# Mutating an antibody Fv against a bacterial Sel1 repeat protein

The surface this antibody covers on its target, a bacterial Sel1 repeat family protein, is made of helices and short loops, with charged side chains lying among aromatic and aliphatic ones. All structures and outcomes here are predictions from a model, and none has been verified by measurement.

Target: MNLQEFKNRLAANNPPQDIPLPLQALWYEAKGDWDQAHHLAQSAGDAAGAWVHAYLHRKEGDLSNAAYWYSRAGKTVSQLPLKAEWEEITQALLQQQS

Starting Fv: VH: QVQLQESGPGLVKPSETLSLTCTVSGFSISDNNWHWVRQAPGKGLEWLGVIEHRGTTFYNTPFTSRLTISVDTSKNQFSLKLSSVTAADTAVYYCARNRAGGFNHWGQGTLVTVSS VL: EIVLTQSPDFQSVTPKEKVTITCRASQSVDELLHWYQQKPDQSPKLLIKHASTLASGIPSRFSGSGSGTDFTLTINSLEAEDAATYYCQQSDNQLRTFGQGTKLEIK

This is the structural model for those sequences.
């Protein structure tokens, strides 16, 4: 699945269930369900989950917590617009599947 | 259901410390960011500060020398202390929960009057 | 400090009309701008989060748009119960700020 195919799936009522939890979290966030996105990212327990978790706290305006989770993900704090960071993370995680 | 309730004295003398407590029910205080906001009579909303779930605090610039926000996890409460109050500190004080970027839960507000 | 300036400060409005309220930030806040409704003697209520996302339970006649520095709250068909004061608020940094408010009254 590439980035455009993932974006096309935002028209559905539910995310693809056969993708990892961090990608499902990004789907819910794009749909405006921050709480479900946060739950899924937290549940993943890996670096991909930590990266999505950091993005979610940046979007929340909780910048101290975002910095903590960027560090857990092995990333620096993003300076991209939020929509651009969403695409960066989504594309990176989709490439890790292949 | 998440519910927030402010409590404390409604009247405070000038130069004393204003002290309020917000009691949280329906959620653990440890996993959220907790804010104080006030509104002077007939005026707009003024953000005072936050205590984040890891204990870090940020205060609005005019209040950095007078404001303390703290958490009591055993009582599921967080509190506000504002020292050296004047009549300008008369306001309705709200506690609020930040989740997903906005303040999605607010207390009912409590009026604190600073008067001799 | 990020200053939010709302326009207008006050507007007298007729039911069924479309109403727009603007919020301008002194610097970019990306999409991290939120809108609240406050009726007399009540706590503020979240209407719109992240510029354009409707909060839970909010009627669809409310909508928001914008990013960066210029934001708009729209009420597409005003109802009498929409008479209130409206505030914008940014969360782009730890130090939150509110706009000064816009009061809507019914003619």
């Amino acid at each position: 699945m590439n980035l455009q195919e993932f974006k096309n799936r935002l028209a559905a009522n539910n995310p693809p269930q056969d993708i990892p939890l961090p990608l499902q979290a990004l789907w819910y966030e794009a749909k405006g369900d921050w709480d479900q996105a946060h739950h899924l990212a937290q549940s993943a327990g890996d670096a991909a989950g930590a990266w999505v978790h950091a993005y979610l706290h940046r979007k929340e305006g909780d910048l101290s917590n975002a910095a903590y989770w960027y560090s857990r993900a092995g990333k620096t704090v993003s300076q991209l617009p939020l929509k651009a960071e969403w695409e960066e993370i989504t594309q990176a995680l989709l490439q890790q599947q292949s | 259901q998440v519910q927030l309730q402010e409590s404390g004295p409604g009247l405070v003398k000038p130069s004393e410390t204003l002290s309020l407590t917000c009691t949280v029910s329906g959620f653990s205080i440890s996993d959220n960011n907790w804010h104080w906001v006030r509104q002077a009579p007939g005026k707009g909303l003024e953000w005072l500060g936050v205590i984040e779930h890891r204990g870090t605090t940020f205060y609005n610039t005019p209040f950095t020398s007078r404001l303390t926000i703290s958490v009591d996890t055993s009582k599921n409460q967080f509190s506000l202390k504002l020292s050296s109050v004047t009549a300008a500190d008369t306001a309705v004080y709200y506690c609020a929960r930040n989740r997903a970027g906005g303040f999605n839960h607010w207390g009912q507000g409590t009026l604190v009057t600073v008067s001799s | 400090e990020i200053v939010l300036t709302q326009s207008p400060d006050f507007q007298s409005v007729t039911p069924k009309e479309k109403v727009t309220i603007t919020c301008r930030a002194s610097q970019s806040v990306d999409e991290l701008l939120h809108w609240y409704q406050q009726k007399p003697d009540q706590s503020p209520k979240l209407l719109i989060k992240h510029a354009s996302t409707l909060a839970s339970g909010i009627p669809s006649r409310f909508s928001g748009s914008g990013s960066g520095t210029d934001f708009t709250l729209t009420i597409n068909s005003l109802e009498a119960e929409d008479a209130a004061t409206y505030y914008c608020q940014q969360s782009d940094n730890q130090l939150r700020t509110f706009g000064q408010g816009t009061k809507l009254e019914i003619k």

Numbering is sequential along each chain, not by an antibody scheme. Antibody residues are marked heavy or light, and all others belong to the target.

At the start, the heavy chain faces Trp34, Asp35 and several residues from Glu60 to Tyr68. The light chain covers Lys59, Gly61, Leu63 and Pro81 to Lys83.

## Lysine in place of heavy Arg54

Should this CDR-H2 mutation be made, recognition of the target is predicted to improve. Arginine hydrogen-bonds to Asn65 and rests against Tyr68, whereas lysine keeps the charge but only grazes Asn65. The contacts do not explain the gain. The lysine is carried forward.

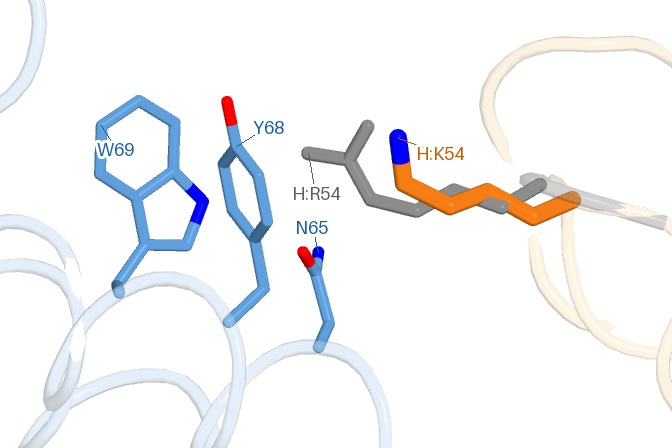
Lysine (orange) in place of heavy Arg54 (gray), with target Asn65, Tyr68 and Trp69 (blue). The close-ups each come from a single predicted structure, whose polar contacts are dashed; a bond that most other predictions lack is treated as absent in the text.

## Glutamate in place of heavy Arg99, asparagine of heavy Gly101, serine of light Arg96

In our computational screen, this variant is predicted to bind far more weakly than the best design so far, and it is dropped. Heavy Arg99 lies against Trp34 and forms a salt bridge with Asp35, while light Arg96 hydrogen-bonds to the Gly61 backbone. The variant cannot be placed reliably. Glutamate may repel Asp35, but its effect is not isolated.

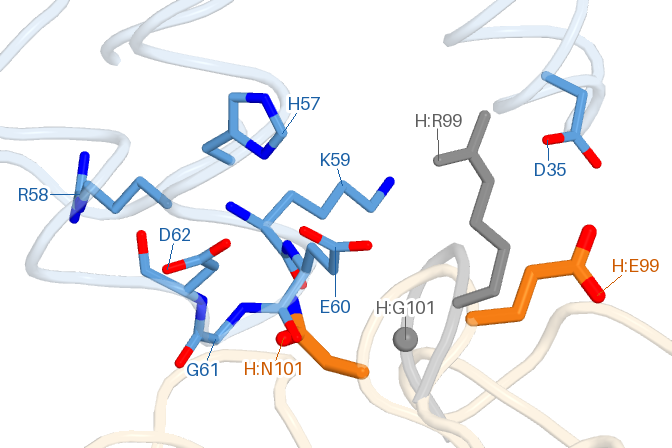
Heavy Glu99 and Asn101, overlaid on the earlier pose near target Asp35 and Glu60.

## Threonine in place of heavy Asn98

What this CDR-H3 mutation does to predicted binding is weaken it. Asparagine hydrogen-bonds to the Glu60 backbone, while threonine makes no lasting contact, probably because its hydroxyl has less reach. Asparagine stays.

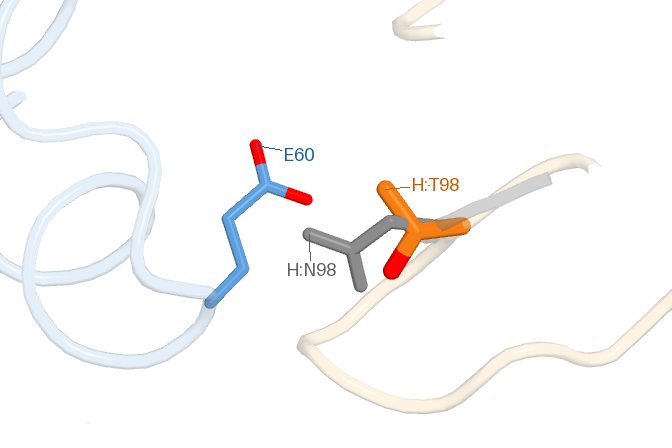
Threonine in place of heavy Asn98, with target Glu60.

## Proline in place of heavy Arg99

Should proline go here, recognition is expected to deteriorate sharply. The model finds no dependable binding position. Proline cannot pair with Asp35, lacks arginine's long reach across Trp34, and may also distort CDR-H3. Arginine stays.

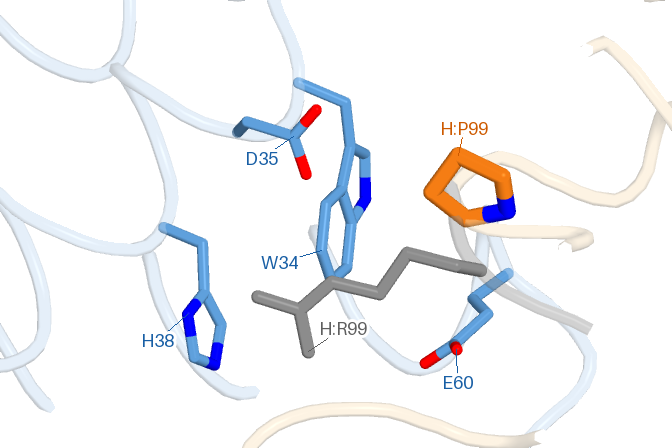
Proline in place of heavy Arg99, with target Trp34 and Asp35.

## Histidine in place of heavy Asn98, asparagine of heavy Arg99, aspartate of light His50

Our screen predicts that this combination greatly weakens binding, so it is set aside. The original residues hold the Glu60 backbone, Asp35 and the Lys59 backbone, respectively. The variant's placement is uncertain, and the loss cannot be divided among the mutations.

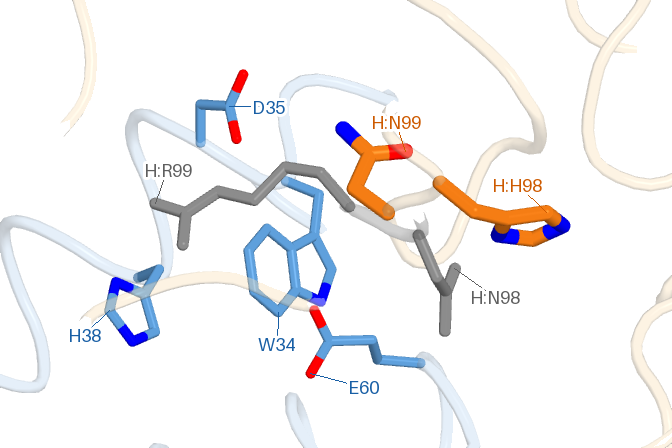
Heavy His98 and Asn99, with target Trp34, Asp35 and Glu60.

## Methionine in place of heavy Glu52, asparagine of heavy Arg99, alanine of heavy Gly101

What these mutations do to modelled binding is weaken it severely, and none is kept. No convincing complex emerges. Methionine cannot reproduce glutamate's hydrogen bond to Ser64, and neutral asparagine cannot form the Asp35 salt bridge. Either could contribute.

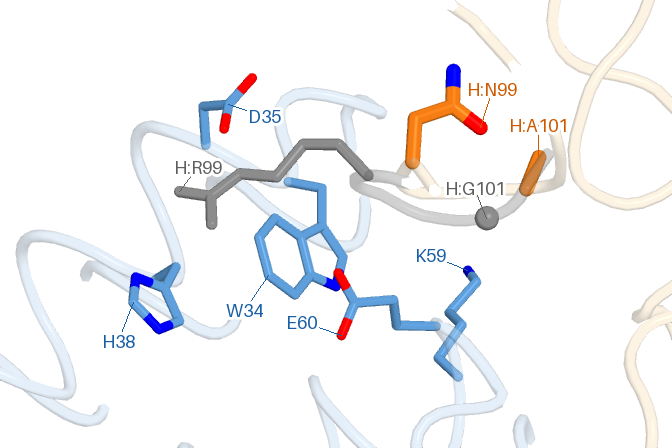
Heavy Asn99 and Ala101, overlaid on the earlier pose near target Trp34, Asp35 and Glu60.

## Tryptophan in place of heavy Ala100, arginine of heavy Gly101, tyrosine of light Asn93

Should all three be made, predicted recognition deteriorates steeply, so the variant is discarded. Heavy Ala100 sits against Trp34 and bonds to Glu60 through its own backbone, while the other two only brush the target. The larger side chains may crowd the interface, though the model offers no trustworthy arrangement to confirm this.

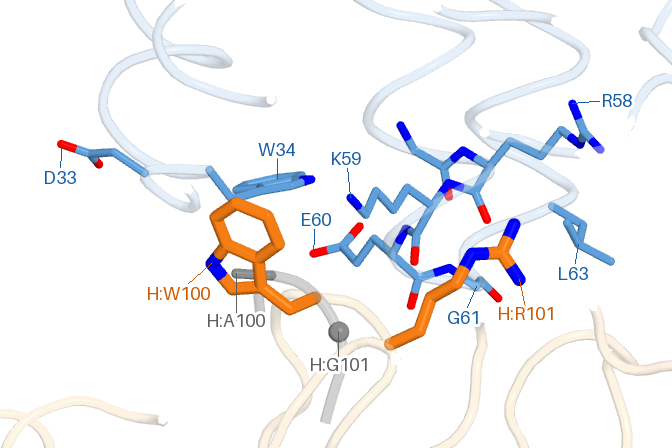
Heavy Trp100 and Arg101, overlaid on the earlier pose near target Trp34, Lys59 and Glu60.

## Methionine in place of light His50

In the screen, this CDR-L2 mutation is predicted to weaken binding greatly. Histidine leans on Lys59 and hydrogen-bonds to its backbone. With methionine the antibody has no clear seat, suggesting that a flexible, nonpolar chain cannot stand in for the polar ring. Histidine stays.

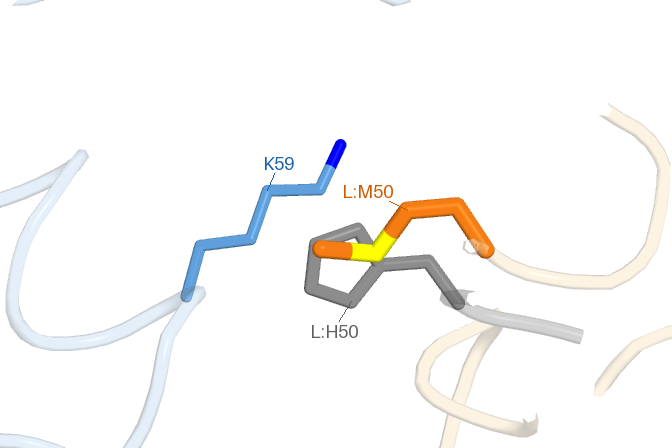
Methionine in place of light His50, with target Lys59.

## Tyrosine in place of heavy Ala100

What tyrosine does to computed binding is weaken it. It still touches Trp34 and adds packing and a hydrogen bond with Asp35, while the backbone bond to Glu60 passes to heavy Gly101. These contacts do not account for the decline, though fitting the ring may strain the loop. Alanine stays.

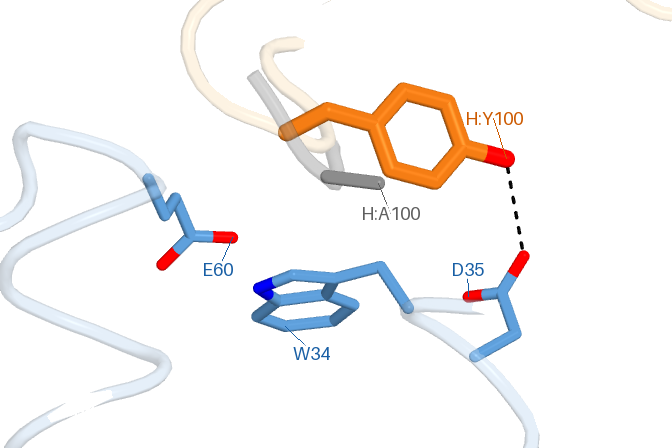
Tyrosine in place of heavy Ala100, with target Trp34, Asp35 and Glu60.

## Threonine in place of heavy His53

Should threonine enter CDR-H2 here, recognition is expected to improve. Histidine rests on Asn65, whereas threonine hydrogen-bonds to Asp62. Nearby, heavy Asn33 trades its hydrogen bond to Asp62 for packing, and heavy Glu52 gains contact with Asp62 and a bond to the Leu63 backbone. A small hydroxyl side chain plausibly suits the carboxylate and lets the loop settle closer. This becomes the best design so far.

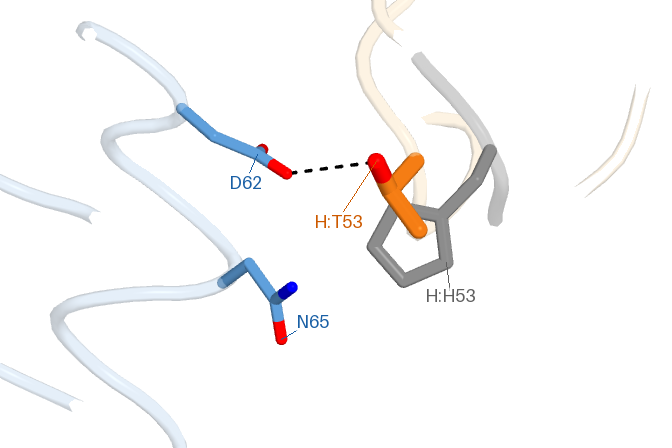
Threonine in place of heavy His53, with target Asp62 and Asn65.

## Histidine in place of heavy Thr56, threonine of heavy Gly101, leucine of light Arg96

Our screen predicts much weaker binding for this variant, which is not retained. Its position on the target is unresolved. Leucine's side chain cannot donate arginine's hydrogen bond to Gly61, but added bulk beside Ser64 or Glu60 could also matter.

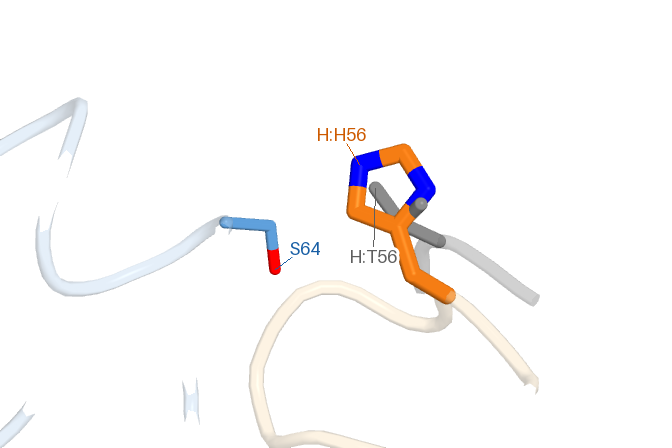
Histidine in place of heavy Thr56, with target Ser64.

## Arginine in place of heavy Lys54, isoleucine of heavy Thr56, leucine of heavy Phe103

What this set does to predicted binding is strengthen it. Lysine by now lies against Asn65 and Tyr68, and the returning arginine keeps both contacts while adding a hydrogen bond to Asn65. Isoleucine meets Ser64 as threonine does, and neither residue at heavy 103 touches the target consistently. The added bond may help, but lysine outperforms arginine in the starting design, and no mutation can be credited alone. All three are carried forward.

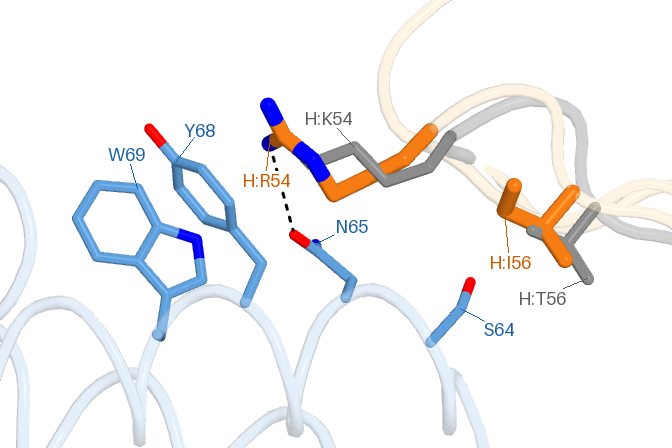
Heavy Arg54 and Ile56, with target Ser64, Asn65 and Tyr68.

## Phenylalanine in place of heavy Glu52, tyrosine of heavy Arg54, methionine of heavy Asn98

Should these be made, recognition is predicted to fall far below the best design so far. The outgoing residues hydrogen-bond to Leu63, Ser64, Asn65 and Glu60. The variant has no reliable fit, perhaps because less polar side chains disrupt that network. It is dropped.

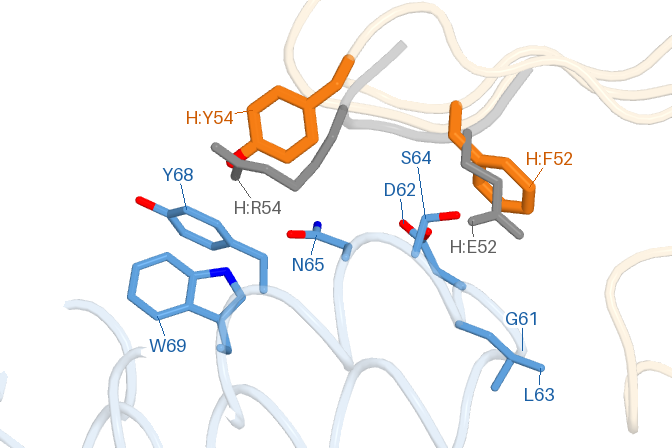
Heavy Phe52 and Tyr54, with target Asp62, Ser64, Asn65 and Tyr68.

## Tryptophan in place of heavy Glu52

In our screen, tryptophan is predicted to weaken binding drastically. Although glutamate sits near the like-charged Asp62, it hydrogen-bonds to the Leu63 and Ser64 backbones and the Ser64 side chain. Tryptophan gives up these bonds to lie against Gly61 and Asp62.

Heavy Asn33 and light Arg96 gain bonds to Glu60, but heavy Ile56 leaves Ser64 and light Glu31 loses its salt bridge with Lys83. The bulky ring appears to shift the whole interface. Glutamate stays.

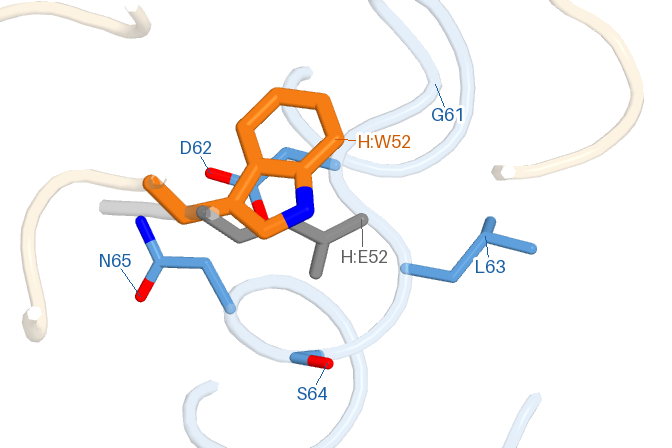
Tryptophan in place of heavy Glu52, with target Gly61 to Asn65.

## Tyrosine in place of heavy Glu52, valine of heavy Asn98, tyrosine of light Asp92

What this trio does to expected binding is weaken it greatly, and it is not kept. The model cannot settle on a complex. Light Asp92 only skims Leu63, so the two hydrogen-bonding heavy residues seem the likelier losses.

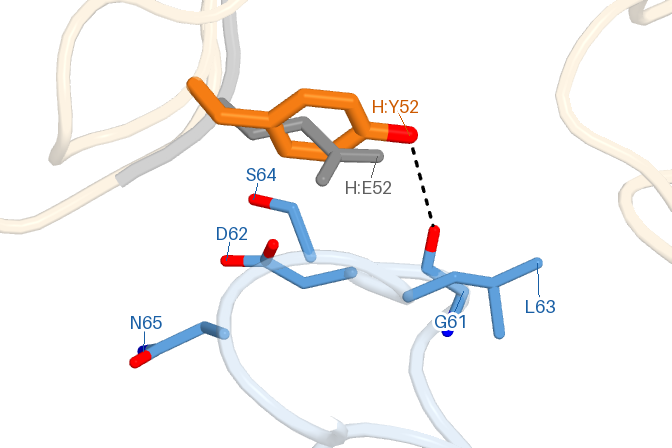
Tyrosine in place of heavy Glu52, with target Asp62, Leu63 and Ser64.

## What the target wants from a binder

The overall best design carries heavy Thr53, Ile56 and Leu103, with heavy Arg54 restored. It is predicted to bind far better than the start, through a confidently modelled interface.

Final Fv: VH: QVQLQESGPGLVKPSETLSLTCTVSGFSISDNNWHWVRQAPGKGLEWLGVIETRGITFYNTPFTSRLTISVDTSKNQFSLKLSSVTAADTAVYYCARNRAGGLNHWGQGTLVTVSS VL: EIVLTQSPDFQSVTPKEKVTITCRASQSVDELLHWYQQKPDQSPKLLIKHASTLASGIPSRFSGSGSGTDFTLTINSLEAEDAATYYCQQSDNQLRTFGQGTKLEIK

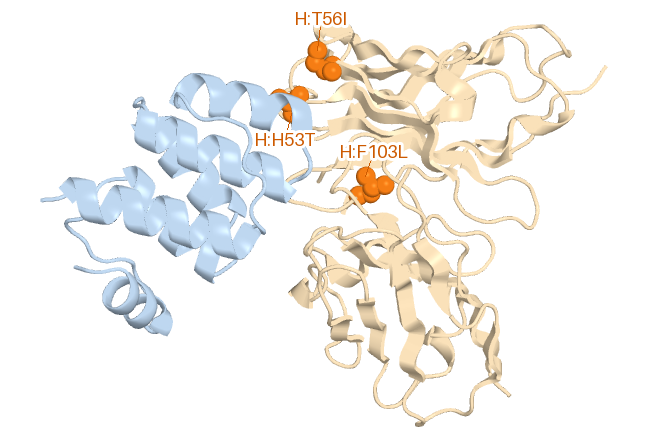
The final complex, with the target pale blue, the antibody pale orange and side chains that differ from the start as orange spheres.

The predictions favor polar partners for the target's backbone from Lys59 to Ser64: histidine at light 50, asparagine at heavy 98 and glutamate at heavy 52. They also favor a long, positive side chain at heavy 99 for Trp34 and Asp35, alanine over tyrosine at heavy 100, and a small hydroxyl at heavy 53 for Asp62. Heavy 54 accommodates lysine or arginine.

Light Arg96 and heavy Gly101 look worth keeping, though they are only mutated in combinations. Light Asp30, Glu31 and Leu32 hold Lys59 and Pro81 to Lys83, but remain untested.

The predictions disfavor large aromatic rings at heavy 52, proline at heavy 99, and trading hydrogen bonds to the target's backbone for nonpolar bulk.